# Designing a nanobody against a RelE/StbE family toxin

The target is an addiction module toxin of the RelE/StbE family from the Patescibacteria group, possibly a single domain of it: MKFQIALKPKAEKELEKLPKADYYRILSAFSILSNNPFIGKKMLGEYYGCYNYRVWPYRIIYQIDKKQLFVLVLQVGHRQGIYK

The starting nanobody (both chains are numbered sequentially): QVQLVESGGGLVQAGGSLRLSCTASGYTSSTYATAWYRQAPGKERELVAAIGGDGSTYYADSVKGRFTISRDNTKNTVSLQMDSLKPEDTAVYYCNAAEQLGRGIILRFFWGQGTQVTVSS

Computed backbone of the complex, before any changes:
């Protein structure tokens, strides 16, 4: 472990709404990212400077603060259809 | 700072039982969740079971009905009772705890060193 996980309000609300099984799967992904957040995929375009980590059918979109050792989780969202 | 110590691993025949324990010390705030993971040689570490601060539980499909996670707050211990063990359960088992800091959602994760479970045919 080297990074703390901080959730933005949007991500916090999204996490609270997940079914229990998915909630624990996302929490498990946070523990993995806390150990090495650089295993996520770098994002391009609108999300330049962010990373994503897939936990099917969800994606975790986050930023890494190397200086303060934080993973800032911006969103936990369904891959498609959530924005309708 | 939080430190986790696993115990209870060992060698057991298929169909047998083991009980793993994860004892935590040094908590400075409430525990958010505690989980057991396992990692077999050549495979990725996988979530096996979890228990939240509210007592809710999760089990991977491969262990449902055979494994039971429980918490003893008086001993600051989370246990994994493993029954009807199969050779496929052979792995190093790791305890993981998430500690919530402050009032917002800021999580720190801590890992134990792991305990070997070997299930022979």
């Amino acid at each position: 472990m080297k990074f703390q996980i901080a959730l933005k309000p949007k991500a916090e609300k999204e996490l609270e709404k997940l079914p229990k099984a998915d909630y624990y799967r996302i929490l498990s992904a946070f523990s993995i990212l806390s150990n090495n957040p650089f295993i996520g995929k770098k994002m391009l375009g609108e999300y330049y400077g962010c990373y994503n980590y897939r936990v099917w059918p969800y994606r975790i979109i986050y930023q890494i603060d190397k200086k303060q050792l934080f993973v800032l989780v911006l969103q936990v969202g369904h891959r498609q259809g959530i924005y309708k | 700072q939080v430190q986790l110590v696993e115990s209870g691993g060992g060698l057991v025949q298929a169909g047998g039982s083991l009980r793993l324990s994860c004892t935590a010390s040094g908590y400075t705030s409430s525990t958010y969740a505690t989980a057991w993971y396992r990692q077999a040689p050549g495979k990725e570490r996988e979530l096996v079971a979890a228990i939240g601060g509210d007592g809710s539980t999760y089990y991977a499909d491969s262990v449902k009905g055979r494994f039971t996670i429980s918490r003893d707050n008086t001993k600051n211990t989370v246990s994994l009772q493993m029954d009807s063990l199969k050779p496929e359960d052979t792995a190093v088992y790791y305890c993981n705890a998430a500690e919530q800091l402050g009032r917002g959602i800021i999580l720190r994760f801590f890992w134990g060193q792991g305990t070997q479970v070997t299930v022979s045919s």

All structures and changes in binding described here come from computation, not experiment.

## 1. L107T

Problem: With the starting nanobody as the baseline, what does L107T do in CDR3?

Solution: The modelled interface deteriorates sharply. L107 forms a backbone hydrogen bond with target strand residue I5, but the variant cannot be placed reliably. Threonine may be too short and polar for these hydrophobic surroundings.

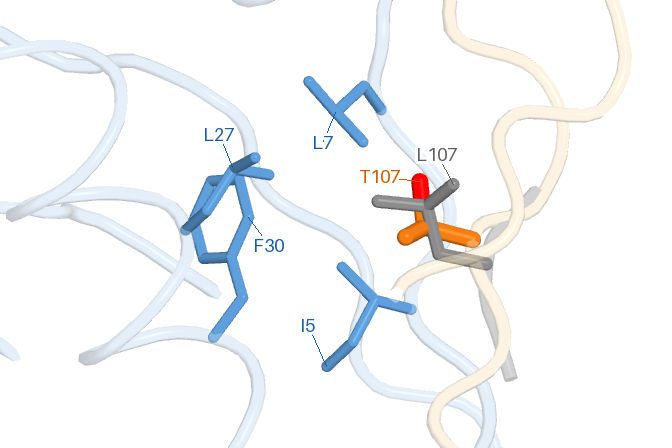
L107T beside target I5, L7, L27 and F30, with the old side chain gray, the new one orange and target residues blue. Throughout, dashed lines are the polar contacts of just the one model drawn; the text goes by what most predictions agree on, which may be fewer bonds.

## 2. L107E

Problem: How does a negative charge, L107E, fare here?

Solution: The modelled interface again deteriorates greatly, leaving no dependable binding geometry. Glutamate keeps the backbone atoms that pair with target I5, so the likely cost is placing a carboxylate among nonpolar side chains.

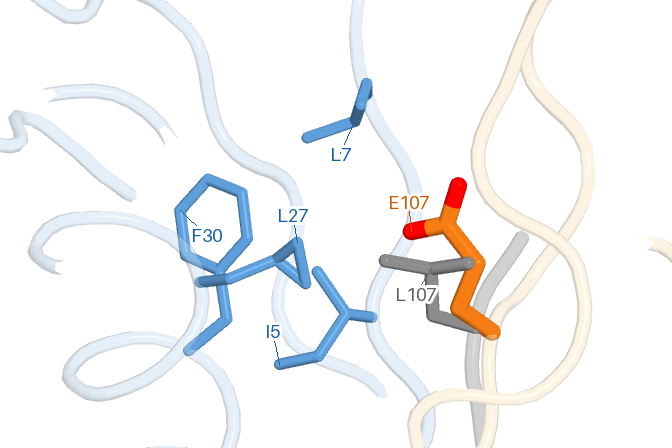
L107E with target I5, L7, L27 and F30.

## 3. I51L+I106V+F109L

Problem: Are the conservative substitutions I51L+I106V+F109L, across CDR2 and CDR3, tolerated?

Solution: No, the modelled interface deteriorates severely, and the arrangement becomes uncertain. In the baseline, I51 grazes target Y24, I106 rests on Q4, and F109 lies against I5, L27, F30, S31 and S34. F109 has the most to lose, but no substitution is isolated.

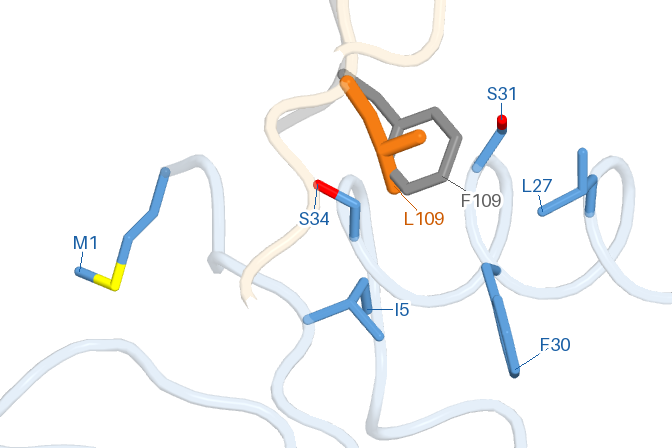
F109L with target M1, I5, L27, F30, S31 and S34.

## 4. D54N

Problem: What follows when D54N removes a charge from CDR2?

Solution: The modelled interface is essentially unchanged, and the baseline stays. D54 only brushes target Y24, N54 has no lasting contact, and binder S56 leaves target K20. The charge seems dispensable in this design.

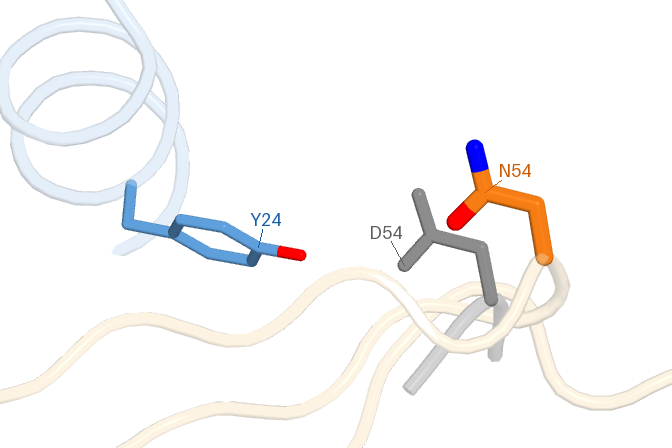
D54N with target Y24.

## 5. Y58H+I106F+F110W

Problem: What do new rings in CDR2 and CDR3, Y58H+I106F+F110W, accomplish?

Solution: A large deterioration of the modelled interface follows, with no trustworthy placement. Y58 normally covers target A21 and Y24, I106 meets Q4, and F110 has no persistent contact. A smaller, more polar ring at 58 or crowding at 106 could be responsible.

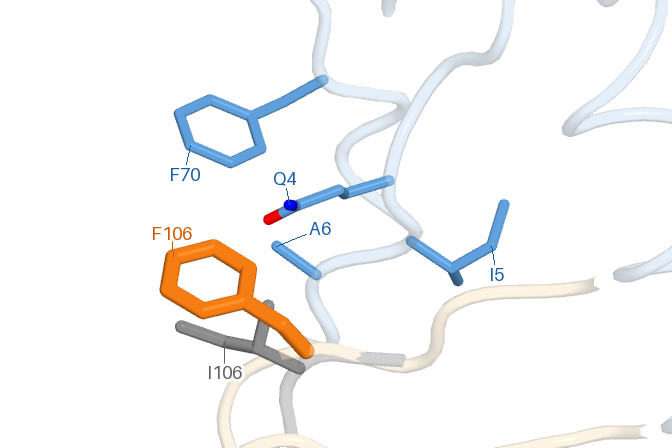
I106F with target Q4, I5, A6 and F70.

## 6. D54Y

Problem: How does CDR2 respond to the aromatic substitution D54Y?

Solution: The modelled interface deteriorates heavily. D54's faint contact with target Y24 hardly explains why the complex becomes uncertain. Since asparagine is tolerated, the bulky ring may disturb the loop.

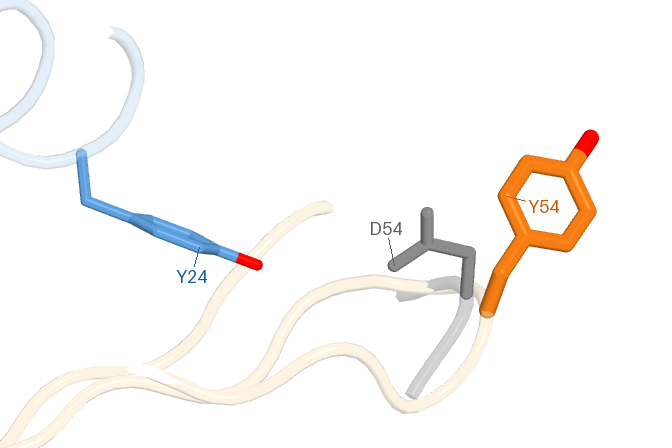
D54Y with target Y24.

## 7. G52Q+Y58N+F109Y

Problem: What happens with the more polar side chains of G52Q+Y58N+F109Y?

Solution: The modelled interface deteriorates drastically, and no convincing complex emerges. G52's backbone hydrogen-bonds to target Y24, perhaps leaving little room for glutamine. Asparagine also removes the ring covering Y24, while Y109 adds a hydroxyl to a largely nonpolar contact. Any of these could matter.

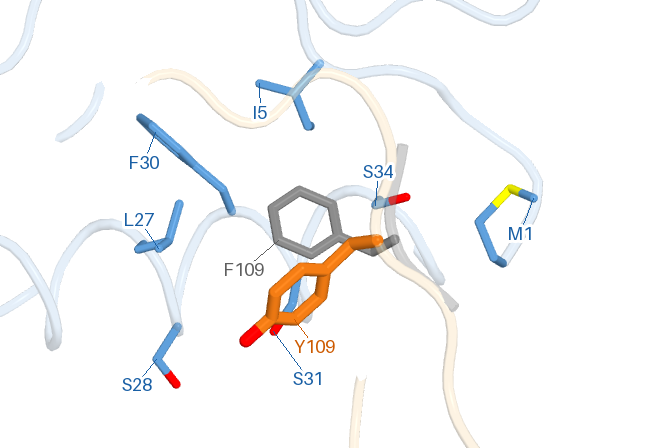
F109Y, laid onto the earlier design's pose, with target M1, I5, L27, S28, F30, S31 and S34.

## 8. I51W+G52L+I106S

Problem: What about enlarging CDR2 residues while shrinking one in CDR3, as in I51W+G52L+I106S?

Solution: Here the modelled interface deteriorates steeply, and the nanobody's position is unresolved. Bulk arrives where I51 and G52 approach target Y24, and serine removes much of the side chain resting on Q4. Their effects cannot be separated.

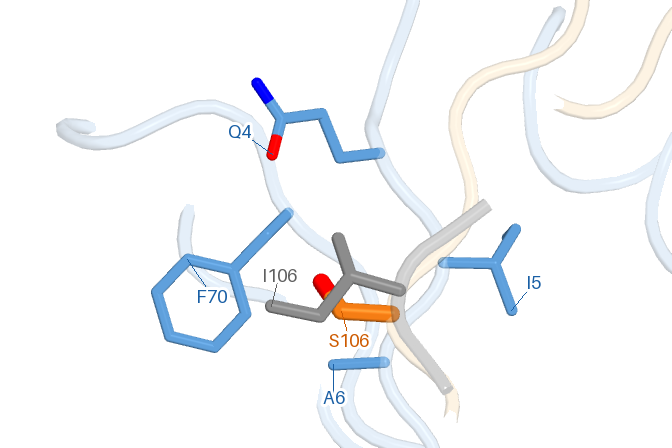
I106S with target Q4, I5, A6 and F70.

## 9. L107S

Problem: What does the small side chain of L107S do?

Solution: It makes the modelled interface deteriorate sharply, with no reliable fit. Together with threonine and glutamate, serine suggests that backbone pairing with target I5 needs support from a hydrophobic side chain.

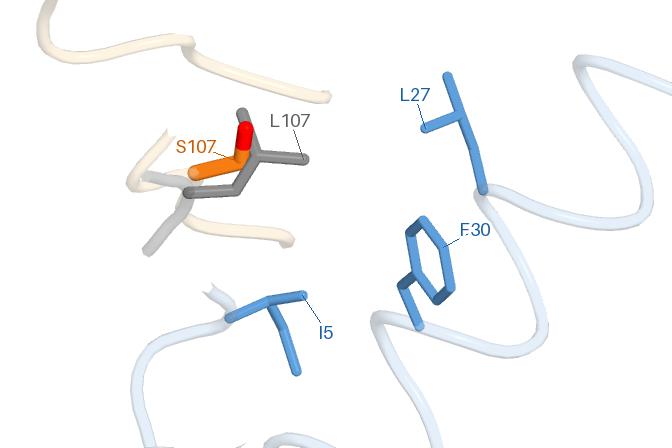
L107S with target I5, L27 and F30.

## 10. S56G+L107M+R108K

Problem: How does S56G+L107M+R108K compare with the baseline?

Solution: The modelled interface deteriorates, though moderately. M107 keeps the bond to target I5 and reaches L27 and F30, while K108 meets Q4 as arginine does. G56 retains its backbone bond to Y24 but loses serine's side-chain bond and the K20 contact. Binder I105 also leaves target E12. These losses may outweigh methionine's added packing.

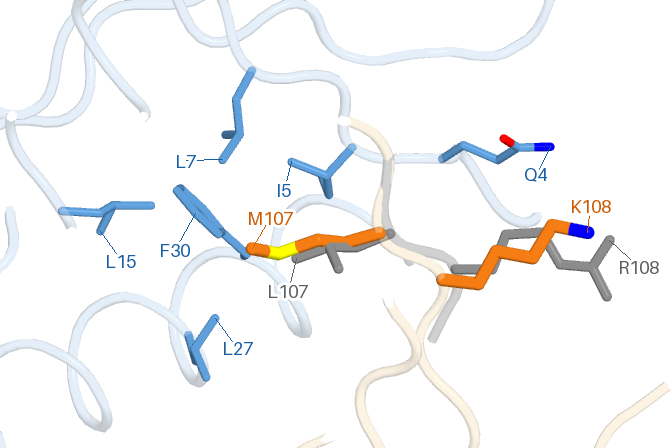
L107M and R108K with target Q4, I5, L7, L15, L27 and F30.

## 11. Y32F+S56E+L107R

Problem: What results from changing every CDR with Y32F+S56E+L107R?

Solution: The modelled interface deteriorates badly, and the binding mode is unclear. F32 lacks the hydroxyl for Y32's hydrogen bond to target Y23, E56 replaces a serine bonded to Y24, and R107 brings charge into hydrophobic surroundings. Each is a plausible liability.

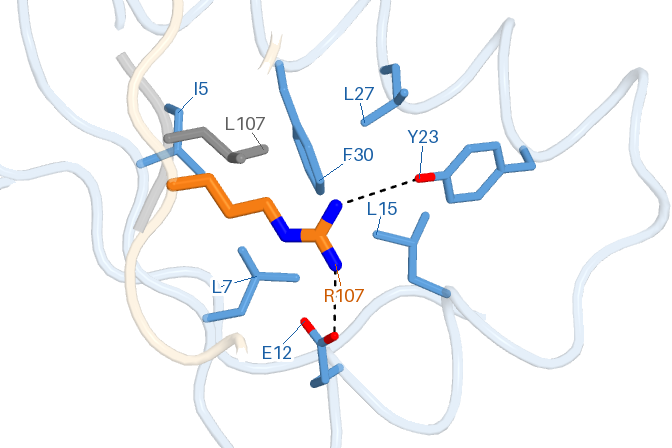
L107R with target I5, L7, E12, L15, Y23, L27 and F30.

## 12. Y32E

Problem: What happens when Y32E trades a CDR1 ring for an acid?

Solution: The modelled interface improves greatly, and this variant becomes the baseline. E32 keeps the hydrogen bond and packing with target Y23 but gives up L27, while binder A33 gains contact with Y24. Binder I105 loses its packing against target L7 and E12, and F109 leaves S34. A slimmer hydrogen-bond acceptor may let CDR1 settle better, though the contacts alone do not explain so large a gain.

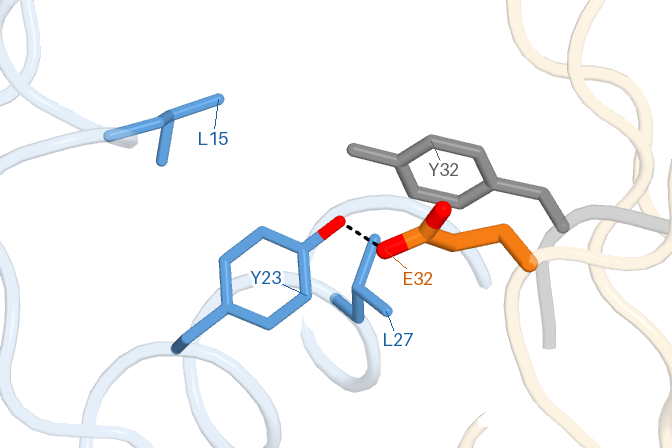
Y32E with target L15, Y23 and L27.

## 13. Q100K

Problem: Does a positive charge in CDR3, Q100K, make a difference?

Solution: Yes, the modelled interface improves, and K100 joins E32 in the baseline. Both glutamine and lysine merely skim target Y23, so the contacts offer no explanation.

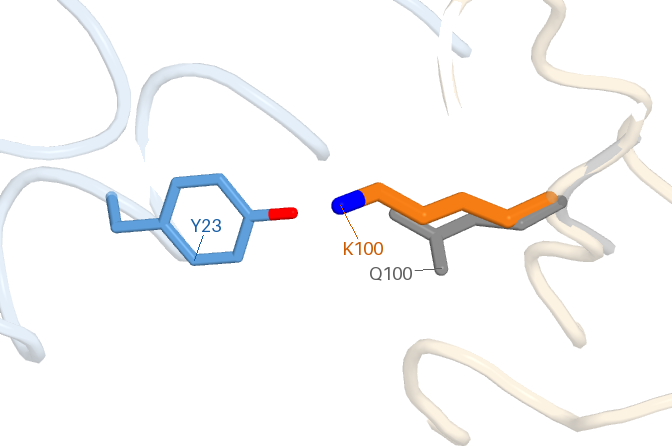
Q100K with target Y23.

## 14. D54E+Y58P+L107Y

Problem: How does the new baseline take D54E+Y58P+L107Y?

Solution: The modelled interface deteriorates greatly. Y107 keeps its backbone bond to target I5, lies against L7, L27 and F30, and hydrogen-bonds to Y23. However, the salt bridge D54 now makes with target K20 gives way to E54 packing on K20 and bonding to Y24. P58 loses target A21 and R25, and binder A50, G52 and S56 lose packing or backbone bonds to Y24. A distorted CDR2 is a plausible cause, so tyrosine cannot be judged alone.

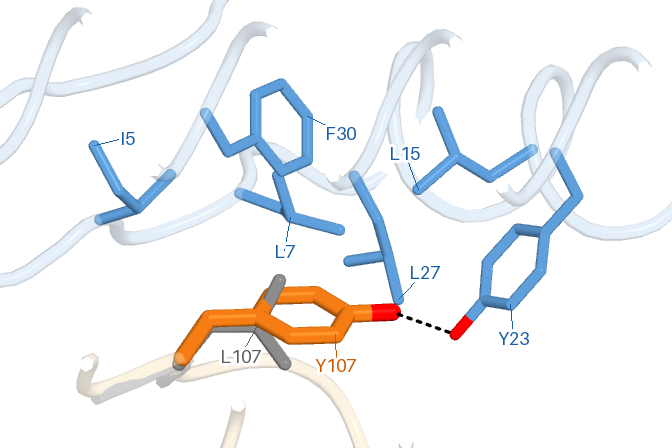
L107Y with target I5, L7, L15, Y23, L27 and F30.

## 15. E32Y+K100Q+L107I

Problem: What if the original residues return alongside an isoleucine, in E32Y+K100Q+L107I?

Solution: The modelled interface plainly deteriorates. Y32 finds no steady partner and binder A33 leaves target Y24, although Q100 hydrogen-bonds to Y23. I107 keeps the backbone bond to I5 and the F30 contact but loses packing against I5. Undoing earlier gains could account for the result, leaving isoleucine's effect uncertain.

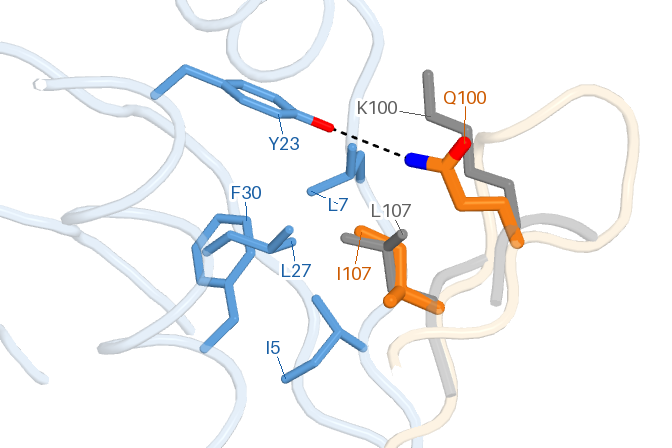
L107I and K100Q with target I5, L7, Y23, L27 and F30.

## 16. G53S

Problem: What does adding a side chain to CDR2 with G53S change?

Solution: The modelled interface holds about level, so the baseline is kept. Neither residue engages the target consistently, which probably explains the tolerance.

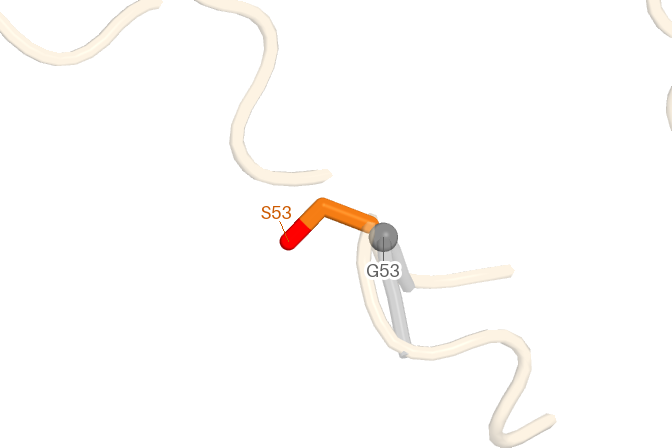
G53S, with no target residue close enough to be drawn.

## 17. G104W+I106A+F109L

Problem: How does redistributing bulk along CDR3 with G104W+I106A+F109L turn out?

Solution: The modelled interface deteriorates severely, leaving no credible placement. Tryptophan may crowd the spot where G104 skirts target L7 and E12. Meanwhile, smaller residues replace I106, which lies on Q4 and A6, and F109, which meets I5, F30 and S31. The blame cannot be apportioned.

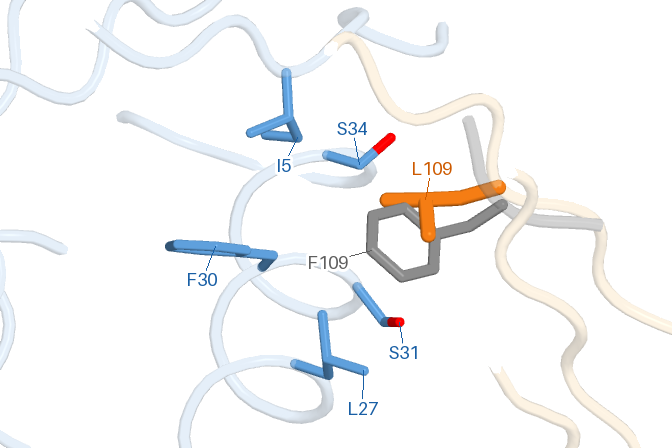
F109L with target I5, L27, F30, S31 and S34.

## 18. G53S+E99L+L107F

Problem: What comes of pairing the CDR2 serine with CDR3 changes in G53S+E99L+L107F?

Solution: The modelled interface improves, and all three substitutions enter the baseline. Where L107 lies against target I5 and F30, F107 reaches L7, L15, L27 and F30, keeping the backbone bond to I5. Binder F109 shifts from target I5 to S34. Neither S53 nor L99 has a steady contact. Fuller occupation of the hydrophobic pocket is an attractive explanation, and G53S alone is neutral, but E99L may also contribute.

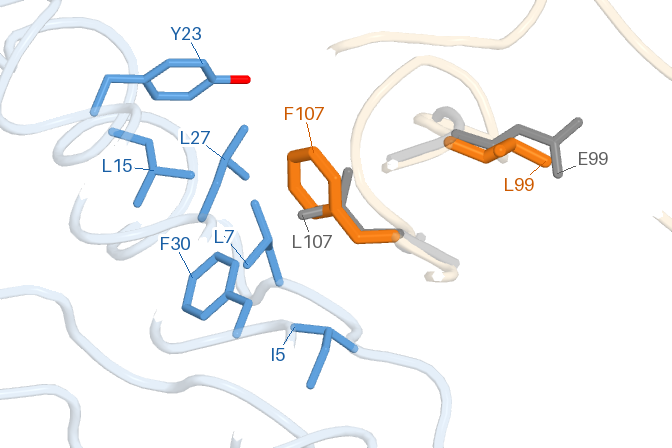
L107F and E99L with target I5, L7, L15, Y23, L27 and F30.

## 19. F109L

Problem: What does F109L do by itself on this baseline?

Solution: The modelled interface deteriorates sharply. L109 still touches target F30, S31 and S34. Elsewhere, binder W111 gains target S31 and S56 loses K20. These modest shifts do not explain the drop, but leucine may cover the same surface less fully than a flat ring.

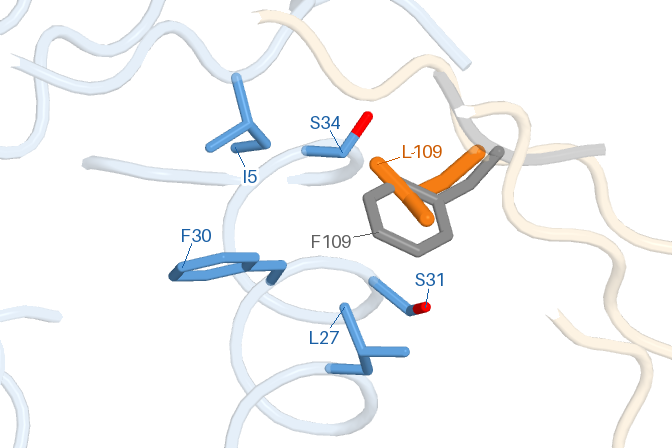
F109L with target I5, L27, F30, S31 and S34.

## What this target wants

The best design is variant 18, which carries Y32E+G53S+E99L+Q100K+L107F: QVQLVESGGGLVQAGGSLRLSCTASGYTSSTEATAWYRQAPGKERELVAAIGSDGSTYYADSVKGRFTISRDNTKNTVSLQMDSLKPEDTAVYYCNAALKLGRGIIFRFFWGQGTQVTVSS

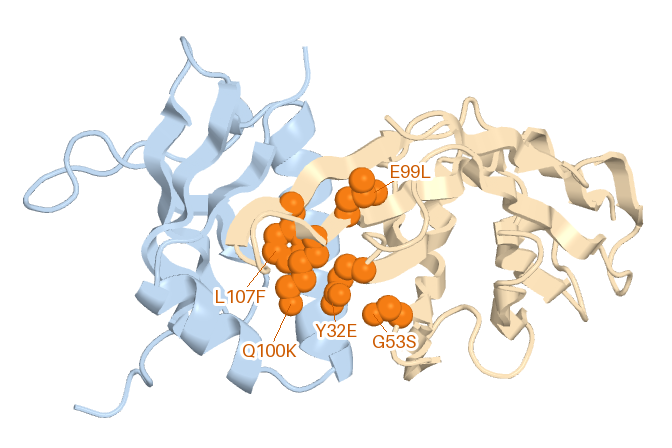
The whole final complex, with the target pale blue, the binder pale orange and side chains that differ from the start as orange spheres.

Its interface is confidently modelled and predicted to be far better than the starting one.

The predictions favor a CDR3 that pairs with the target's strand, through backbone bonds from binder I105 to target L7 and from F107 to I5, with I106 and R108 resting on Q4. Position 107 suits a large hydrophobic side chain facing target L7, L15, L27 and F30, and position 109 prefers phenylalanine to leucine against F30, S31 and S34.

Along the target's helix, they favor glutamate at binder 32, bonded to Y23, and lysine at 100 for reasons that remain unclear. The best design surrounds target Y24 with A33, A50, G52, S56 and Y58, although these are never varied singly. Binder D54 forms a salt bridge with target K20, Y37 and L47 engage S28, and N96 hydrogen-bonds to S31.

The predictions argue against small polar or charged residues at 107, leucine at 109 and tyrosine at 54. More tentatively, they discourage bulk at 52 and replacing the tyrosine at 58.